A protein surface that mixes acidic side chains with exposed hydrocarbon poses a chemical problem: a binder has to cover the greasy parts without stripping water from charges it cannot pair. The site studied here, on a bacterial DUF2007 domain-containing protein, was such a mixture, spread over helices, strands and loops. The binder was a nanobody, numbered sequentially along its chain.

Target sequence: MALVKPETFDDKEVTMVYVVGRLSEGKRVEQILSAKAIDYAVDIEPYQSRLLGILPVKHEGIGFYVLSAQVDFCRRVLREAGLVQGLVEEDRD

Starting nanobody: QVQLVESGGGLVQAGGSLRLSCAASGFTSSINSMWWYRQAPGKEREWVAAIKRYGGRTWYADSVKGRFTISRDNAKNTVYLQMNSLKPEDTAVYYCNVIAVRSLDDYDSYWGQGTQVTVSA

Co-folded model of the target and the binder:
């Protein structure tokens, strides 16, 4: 399974595992999670990038949510694939 | 037809409470995140509160933390803003904003028409 409808996770504990600012990186995350048969949901997130490596620029990004029981596995899989820039280490409430 | 209808605004004395609602209808896809913004006359629209669909995650602007509570009812596609301990500084038009994501590159942002909140001294 892959991208789920938002209501699929309504009665589950979920954690955001990755956030991207570019669609191409998001499609890589999607491909990796789907290849591992991990269900995920997405949402629009605030995102900050840097113009010319210096000037912060805010725009919309995409957050990936997985079942909390799978979050450590998802982090390892994404890290092994070289996807580290958007890894979310812990939920901050 | 996609519609967002805010309600619950009005005139209230400082220290009072109001509960805003925003009912979303006409959506064919599920709603992801729901947000409240406000705009006072002559000022920029500012973010007030957000609630994500997952994990019960909520965020508040510092100016309203501890006084306002955002909540949602996914079955009714409705977001609420409980406003307590209101101050004259909270006077503004309050807008709801709704995000519906269909895929990584197919999502929409919808805005309501706004509801006026006036807090008298």
């Amino acid at each position: 399974m892959a991208l789920v409808k938002p209501e699929t996770f309504d009665d589950k504990e979920v954690t955001m595992v990755y956030v991207v600012g570019r669609l191409s990186e998001g499609k890589r995350v999607e491909q990796i999670l789907s290849a591992k048969a991990i269900d995920y949901a997405v949402d629009i997130e605030p995102y900050q990038s840097r113009l010319l490596g210096i000037l912060p620029v805010k725009h919309e990004g995409i957050g990936f949510y997985v079942l909390s029981a799978q979050v450590d596995f998802c982090r390892r899989v994404l890290r092994e694939a070289g996807l580290v820039q958007g890894l979310v280490e812990e939920d901050r409430d | 037809q996609v519609q967002l209808v805010e309600s619950g605004g009005g005139l209230v004395q400082a220290g009072g409470s109001l509960r805003l609602s925003c009912a979303a209808s006409g959506f064919t896809s599920s709603i992801n995140s729901m947000w409240w913004y406000r705009q006072a006359p002559g000022k920029e629209r500012e973010w007030v509160a957000a609630i994500k669909r997952y994990g019960g995650r909520t965020w508040y602007a510092d100016s309203v933390k501890g006084r306002f509570t955002i909540s949602r009812d996914n079955a009714k596609n409705t977001v609420y803003l409980q406003m307590n301990s209101l101050k004259p500084e909270d006077t503004a038009v309050y807008y709801c904003n709704v995000i519906a994501v269909r895929s990584l590159d197919d999502y929409d942002s919808y805005w309501g028409q706004g509801t006026q909140v006036t807090v008298s001294a």

Every structure and outcome here was computed, and none was measured at the bench. A script chose the mutations, and each candidate was compared with the parent, the best design up to that point. Mutations always refer to the binder.

In the starting model, CDR1 and CDR2 lay near the target's P6, D10 and the strand carrying D43 and E45. CDR3 reached from the target's I44 across to the helix bearing L23 and K27.

## Candidate 1

Y54H/L104H was predicted to bind worse than the parent. The binder's Y54, in CDR2, had covered the target's P6, F9, V14, A41 and Y65. Its L104, in CDR3, had sat between the target's helix (G26, K27, E30) and strand residues V42, I62 and F64. With polar histidines at both largely nonpolar sites, no reliable pose emerged, and neither mutation could be blamed alone.

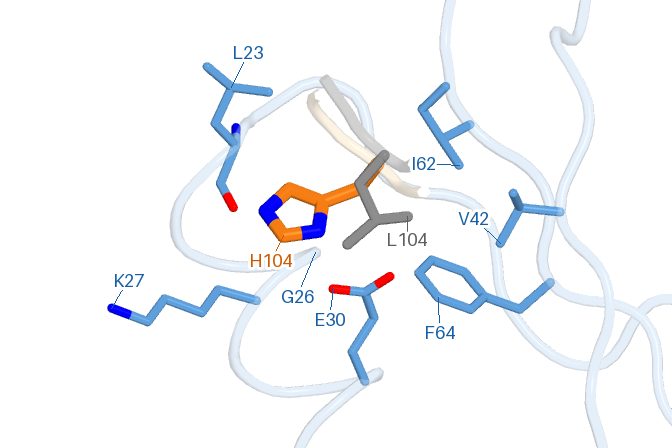
L104H beside the target's G26, K27, I62 and F64, with the old side chain gray, the new one orange and target residues blue. These views use one predicted model apiece and draw its polar contacts as dashes; the text counts only contacts that most of the models share.

## Candidate 2

For S30R/L104R, the computed call was weaker binding. The binder's S30, in CDR1, had touched the target's P6 and hydrogen-bonded to E7. The variant could not be placed with confidence. Burying arginine's charge against the target's I62 and F64 was a plausible cost, though not an isolated one.

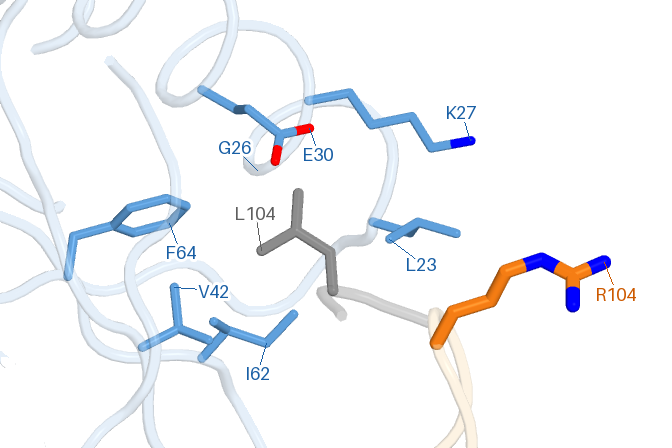
L104R overlaid on the parent's pose, near the target's K27, E30, I62 and F64.

## Candidate 3

I31H/V101A was classed as affinity-enhancing in the prediction. In CDR1, the binder's I31 had made no lasting contact, and H31 only brushed the target's D10. In CDR3, both V101 and A101 grazed the target around V42 and D43. Framework W47 gained contact with the target's E60, while the binder's S30 and N32 each gave up a hydrogen bond. These shifts did not explain the gain. Both mutations were carried forward.

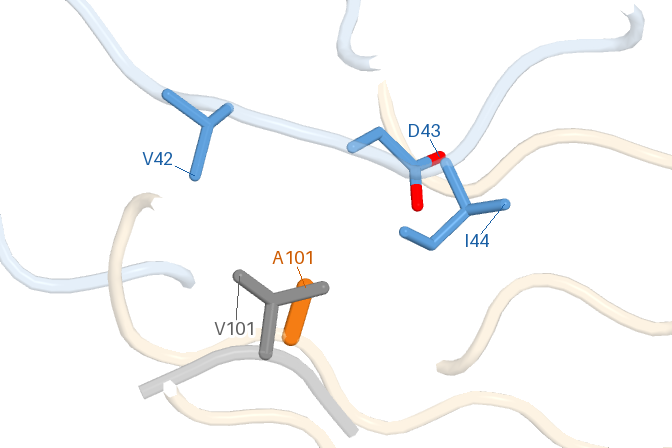
V101A beside the target's V42, D43 and I44.

## Candidate 4

Y54F/L104I left the modelled hold on the target about the same. The binder's F54 covered nearly the same patch as tyrosine, losing only the target's D43, so the hydroxyl seemed dispensable. I104 traded the target's E30 for L23 and kept I62 and F64, suggesting that another branched aliphatic residue could serve. The parent stayed.

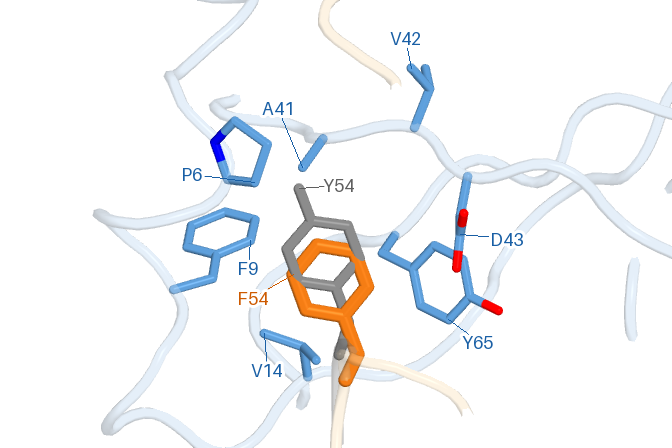
Y54F with the target's P6, F9, V14, A41 and Y65.

## Candidate 5

With K52S/Y107R, the binder was predicted to bind better. In CDR2, K52 had formed salt bridges with the target's D43 and E45, whereas S52 scarcely reached D43 and Y65. In CDR3, R107 kept tyrosine's contact with the target's I44, dropped I62 and formed a salt bridge with E60. Arginine suited that spot in principle, having a hydrocarbon stem and a charged tip.

The target's D10 also exchanged a salt bridge with the binder's R53 for hydrogen bonds with S29 and S30. Credit could not be divided, and both mutations were kept.

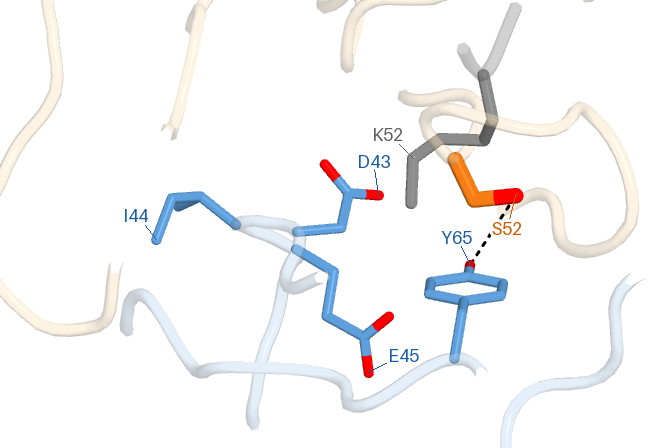
K52S beside the target's D43, E45 and Y65.

## Candidate 6

According to the prediction, Y54H/L104D bound far worse than the parent, and it yielded no dependable pose. Aspartate at binder position 104 would have brought a negative charge into a greasy pocket bordered by the target's E30. That was a likely penalty, although the histidine at 54 confounded it.

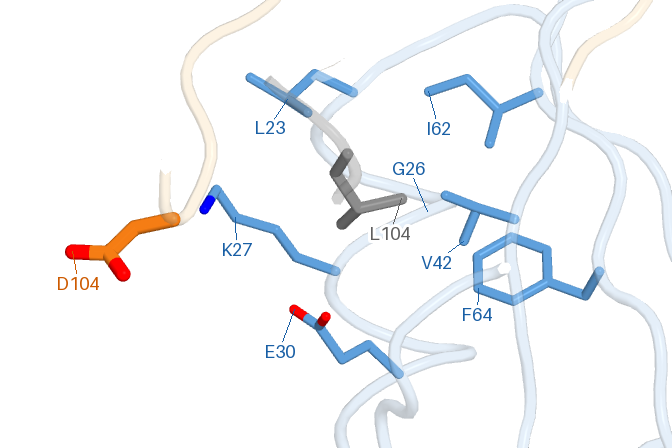
L104D overlaid on the parent's pose, near the target's L23, E30, I62 and F64.

## Candidate 7

The computed call for S103A/D105E was essentially flat. In CDR3, serine and alanine at 103 both skimmed the target's L3 and V42. The longer E105 lay against the target's L23 and formed a salt bridge with K27, which D105 had only approached. An exposed ion pair competes with water, which may be why it brought no evident benefit. Neither mutation was kept.

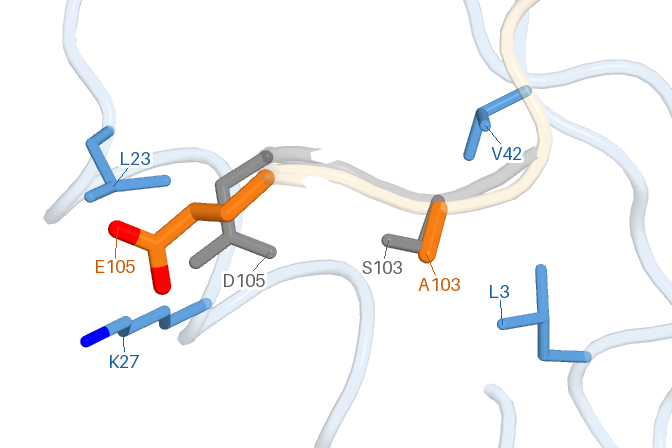
S103A/D105E with the target's L3, V42, L23 and K27.

## Candidate 8

R102L/S103G was classed as strongly affinity-reducing in the prediction, and its position on the target was uncertain. The binder's R102 and S103 had made only glancing contacts near the target's L3 and V42, too little to explain the loss. The mutations may have disturbed the loop presenting the binder's L104.

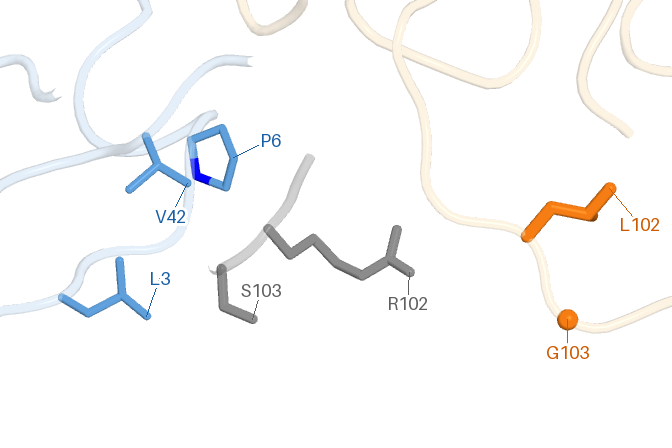
R102L/S103G overlaid on the parent's pose, near the target's L3, P6 and V42.

## Candidate 9

Y54G tightened the modelled hold on the target. The binder's tyrosine had hydrogen-bonded to the backbone of the target's P6 and covered F9, V14, A41 and Y65, while glycine made no persistent contact. The binder's R53 now met the target's Y65 and I99 met E60, though S29, H31 and W47 lost contacts. Removing the ring, or freeing the backbone, may have let the nanobody settle differently. Y54G joined the parent.

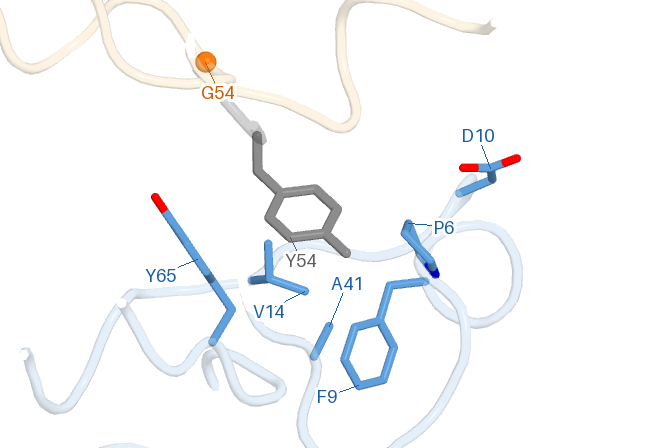
Y54G with the target's P6, F9, V14, A41 and Y65.

## Candidate 10

D105G was expected to bind worse. In this parent, the binder's D105 touched the target's L23 and paired with K27, and glycine did neither. New hydrogen bonds to the target's E45 and D93 came with lost contacts from the binder's R57 and W59. The missing side chain, or extra flexibility beside the binder's L104, could have accounted for the decline.

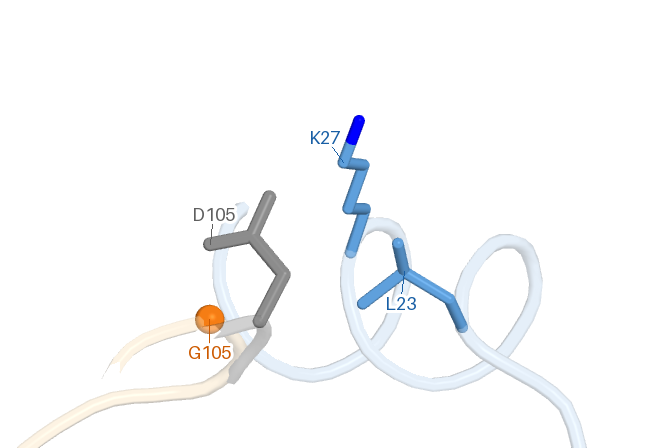
D105G beside the target's L23 and K27.

## Candidate 11

L104H, this time alone, was predicted to bind far worse than the parent. The binder's leucine had nestled among the target's L23, G26, K27, E30, I62 and F64, and the histidine variant found no credible pose. The pocket apparently needed an aliphatic side chain, and a flat, polar ring was a poor substitute. This mutation might also have sufficed to explain candidate 1.

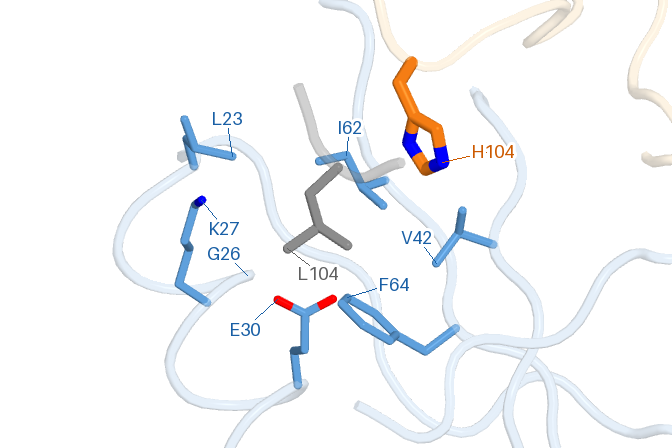
L104H overlaid on the parent's pose, near the target's L23, G26, I62 and F64.

## Candidate 12

For S33Q/R107T, the computed call was sharply weaker binding, with no trustworthy pose. The binder's S33, in CDR1, had hydrogen-bonded to the target's D43 and the backbone of I44, where glutamine may have been too long. Threonine at 107 could not have reproduced arginine's salt bridge to the target's E60. Either change could have been responsible.

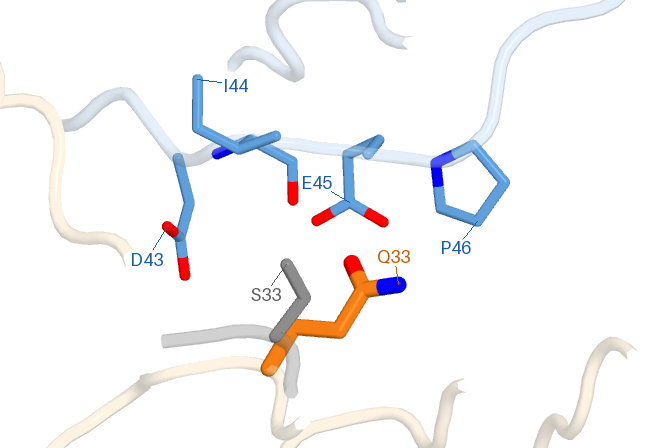
S33Q beside the target's D43, I44, E45 and P46.

## Candidate 13

W35Y/R57L was classed as strongly affinity-reducing in the prediction. The binder's W35 had spread over the target's I44, E45 and P46, and its R57, in CDR2, had rested against M16. The variant's placement was unresolved. Tyrosine offered less ring surface, and leucine removed a positive charge near an acidic face, but their effects were not separated.

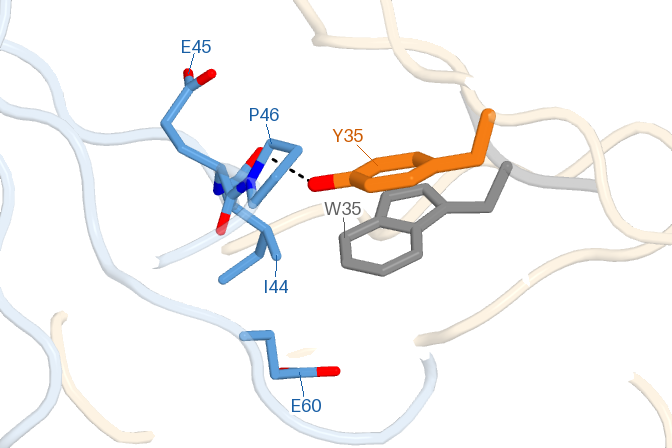
W35Y with the target's I44, E45, P46 and E60.

## Candidate 14

A101S/L104M loosened the modelled hold. The binder's S101 still touched the target's I44, and M104 reached the same pocket residues as leucine, so the contacts gave no explanation. A hydroxyl beside a nonpolar residue, or the cost of ordering a flexible methionine, might have mattered.

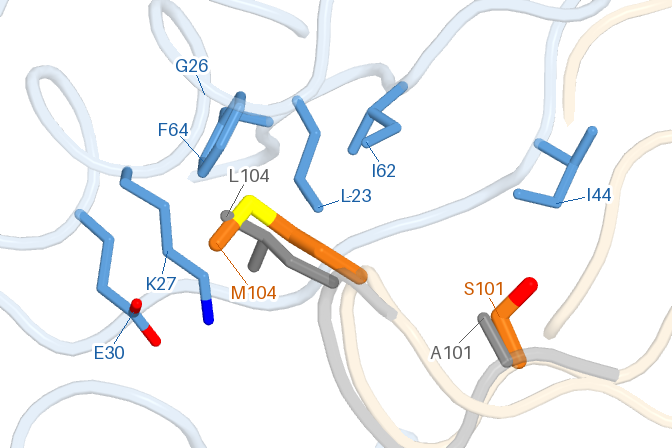
A101S/L104M with the target's I44, L23, I62 and F64.

## Candidate 15

With L104Y/R107N, the binder was predicted to bind worse. Its Y104 kept the target's G26, K27, E30 and F64 but lost L23 and I62, as though the ring fitted the pocket poorly. N107 lost the salt bridge to the target's E60 and hardly reached I44. Both CDR3 contacts had thinned, so neither mutation took sole blame.

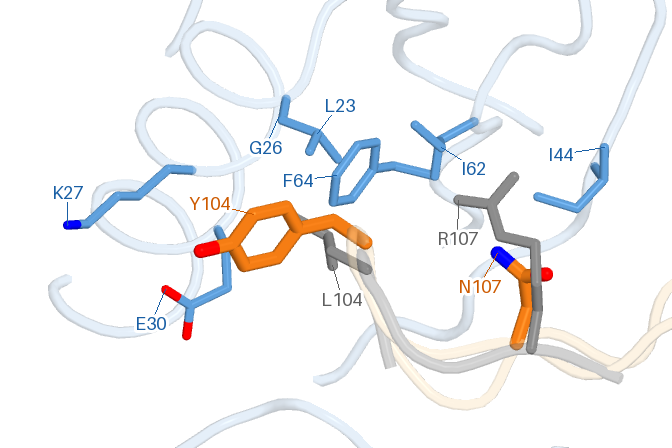
L104Y/R107N with the target's L23, I44, E60, I62 and F64.

## Candidate 16

According to the prediction, A100L/D105S bound better than the parent. Neither residue at binder position 100 made lasting contact with the target, so leucine may have acted on the shape of CDR3. S105 gave up the salt bridge with the target's K27 but, unlike glycine earlier, kept L23. The binder's S33 and R57 gained contact with the target's E45 and R92, respectively. The source of the gain was unresolved, and both mutations were carried forward.

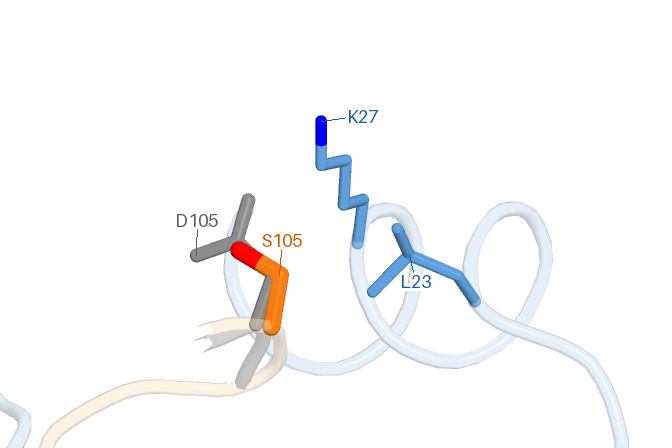
D105S beside the target's L23 and K27.

## Candidate 17

The computed call for S52N was weaker binding. Serine and asparagine both hydrogen-bonded to the target's D93, but the neighbors shifted. The binder's G56 lost its backbone bond to D93, and S33 swapped a hydrogen bond to the target's D43 for one to E45. The larger amide probably disturbed this polar network.

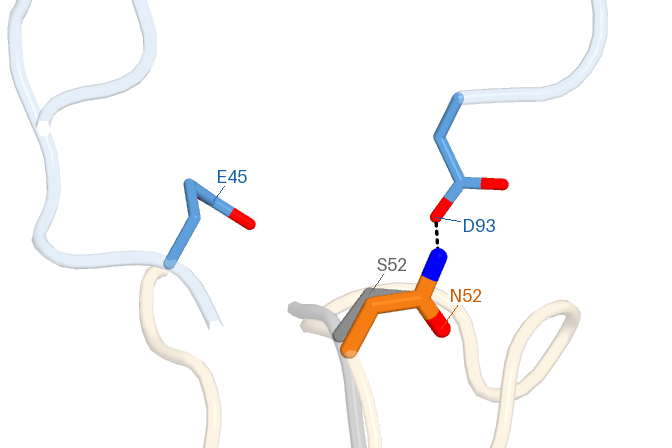
S52N beside the target's E45 and D93.

## Candidate 18

S30R/D106N was classed as roughly affinity-neutral in the prediction. The binder's S30 had no stable contact in this parent, while R30 formed a salt bridge and a backbone hydrogen bond with the target's D10. Position 106, in CDR3, stayed unengaged. The binder's N32 lost its hydrogen bond to the target's D43, perhaps offsetting the gain. The parent stayed, and this tolerance of R30 pointed to L104R as the likelier problem in candidate 2.

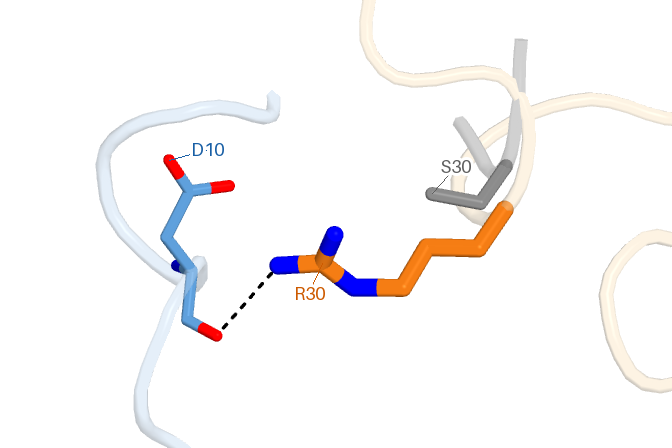
S30R beside the target's D10.

## Candidate 19

H31M/S103W made the modelled hold far looser. The binder's H31 had by now come to touch the target's P6 and E7 and to hydrogen-bond with D10. M31 lost that bond and lay against the target's P6, F9 and V14, while W103 pressed on L3, which serine had only skimmed. The added nonpolar contact did not compensate, perhaps for the lost bond or for crowding beside the binder's L104.

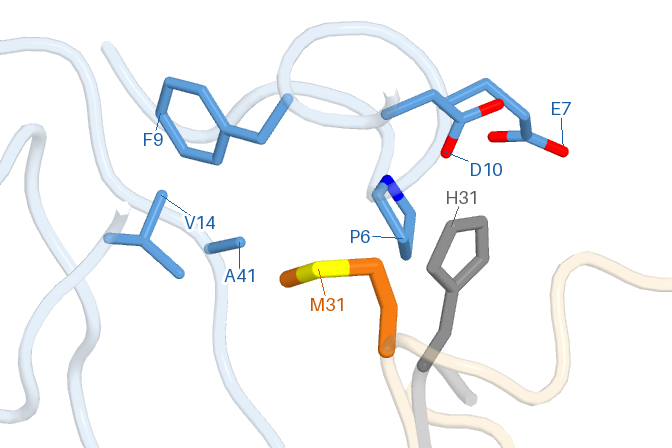
H31M with the target's P6, E7, F9, D10 and V14.

## The final design

The best design was candidate 16, carrying I31H/K52S/Y54G/A100L/V101A/D105S/Y107R. It was predicted to bind far better than the starting nanobody, with moderate confidence in the modelled interface.

Final nanobody: QVQLVESGGGLVQAGGSLRLSCAASGFTSSHNSMWWYRQAPGKEREWVAAISRGGGRTWYADSVKGRFTISRDNAKNTVYLQMNSLKPEDTAVYYCNVILARSLSDRDSYWGQGTQVTVSA

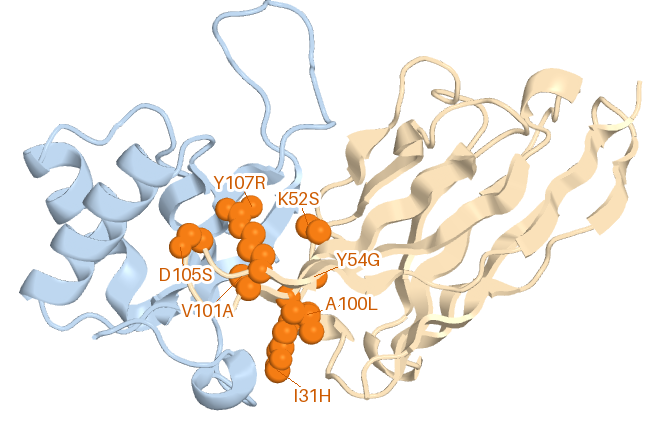
The final complex, with the target pale blue, the binder pale orange and side chains that differ from the start as orange spheres.

## What this target wanted

The predictions favored a branched aliphatic residue at binder position 104, in the pocket formed by the target's L23, G26, K27, E30, I62 and F64. Leucine served, and isoleucine appeared tolerated. Histidine was harmful alone, and every candidate with a charged residue, methionine or tyrosine there also fell back.

Along the target's I44 to P46, the favored design offered nonpolar surface from W35, W59, I99 and A101, with R107 spanning the target's I44 and E60. Candidates replacing W35 or R107 fared worse, though always with a second mutation.

At the acidic residues, the predictions favored compact hydrogen-bonding groups: the binder's H31 for the target's D10, N32 and S33 for D43, and S52 for D93. Asparagine at 52 was worse than serine, and glycine was preferred to tyrosine at 54 but disfavored at 105. Extra contact was a poor guide, since candidates adding salt bridges to the target's K27 or D10 gained nothing, and the one adding nonpolar bulk at binder positions 31 and 103 lost heavily.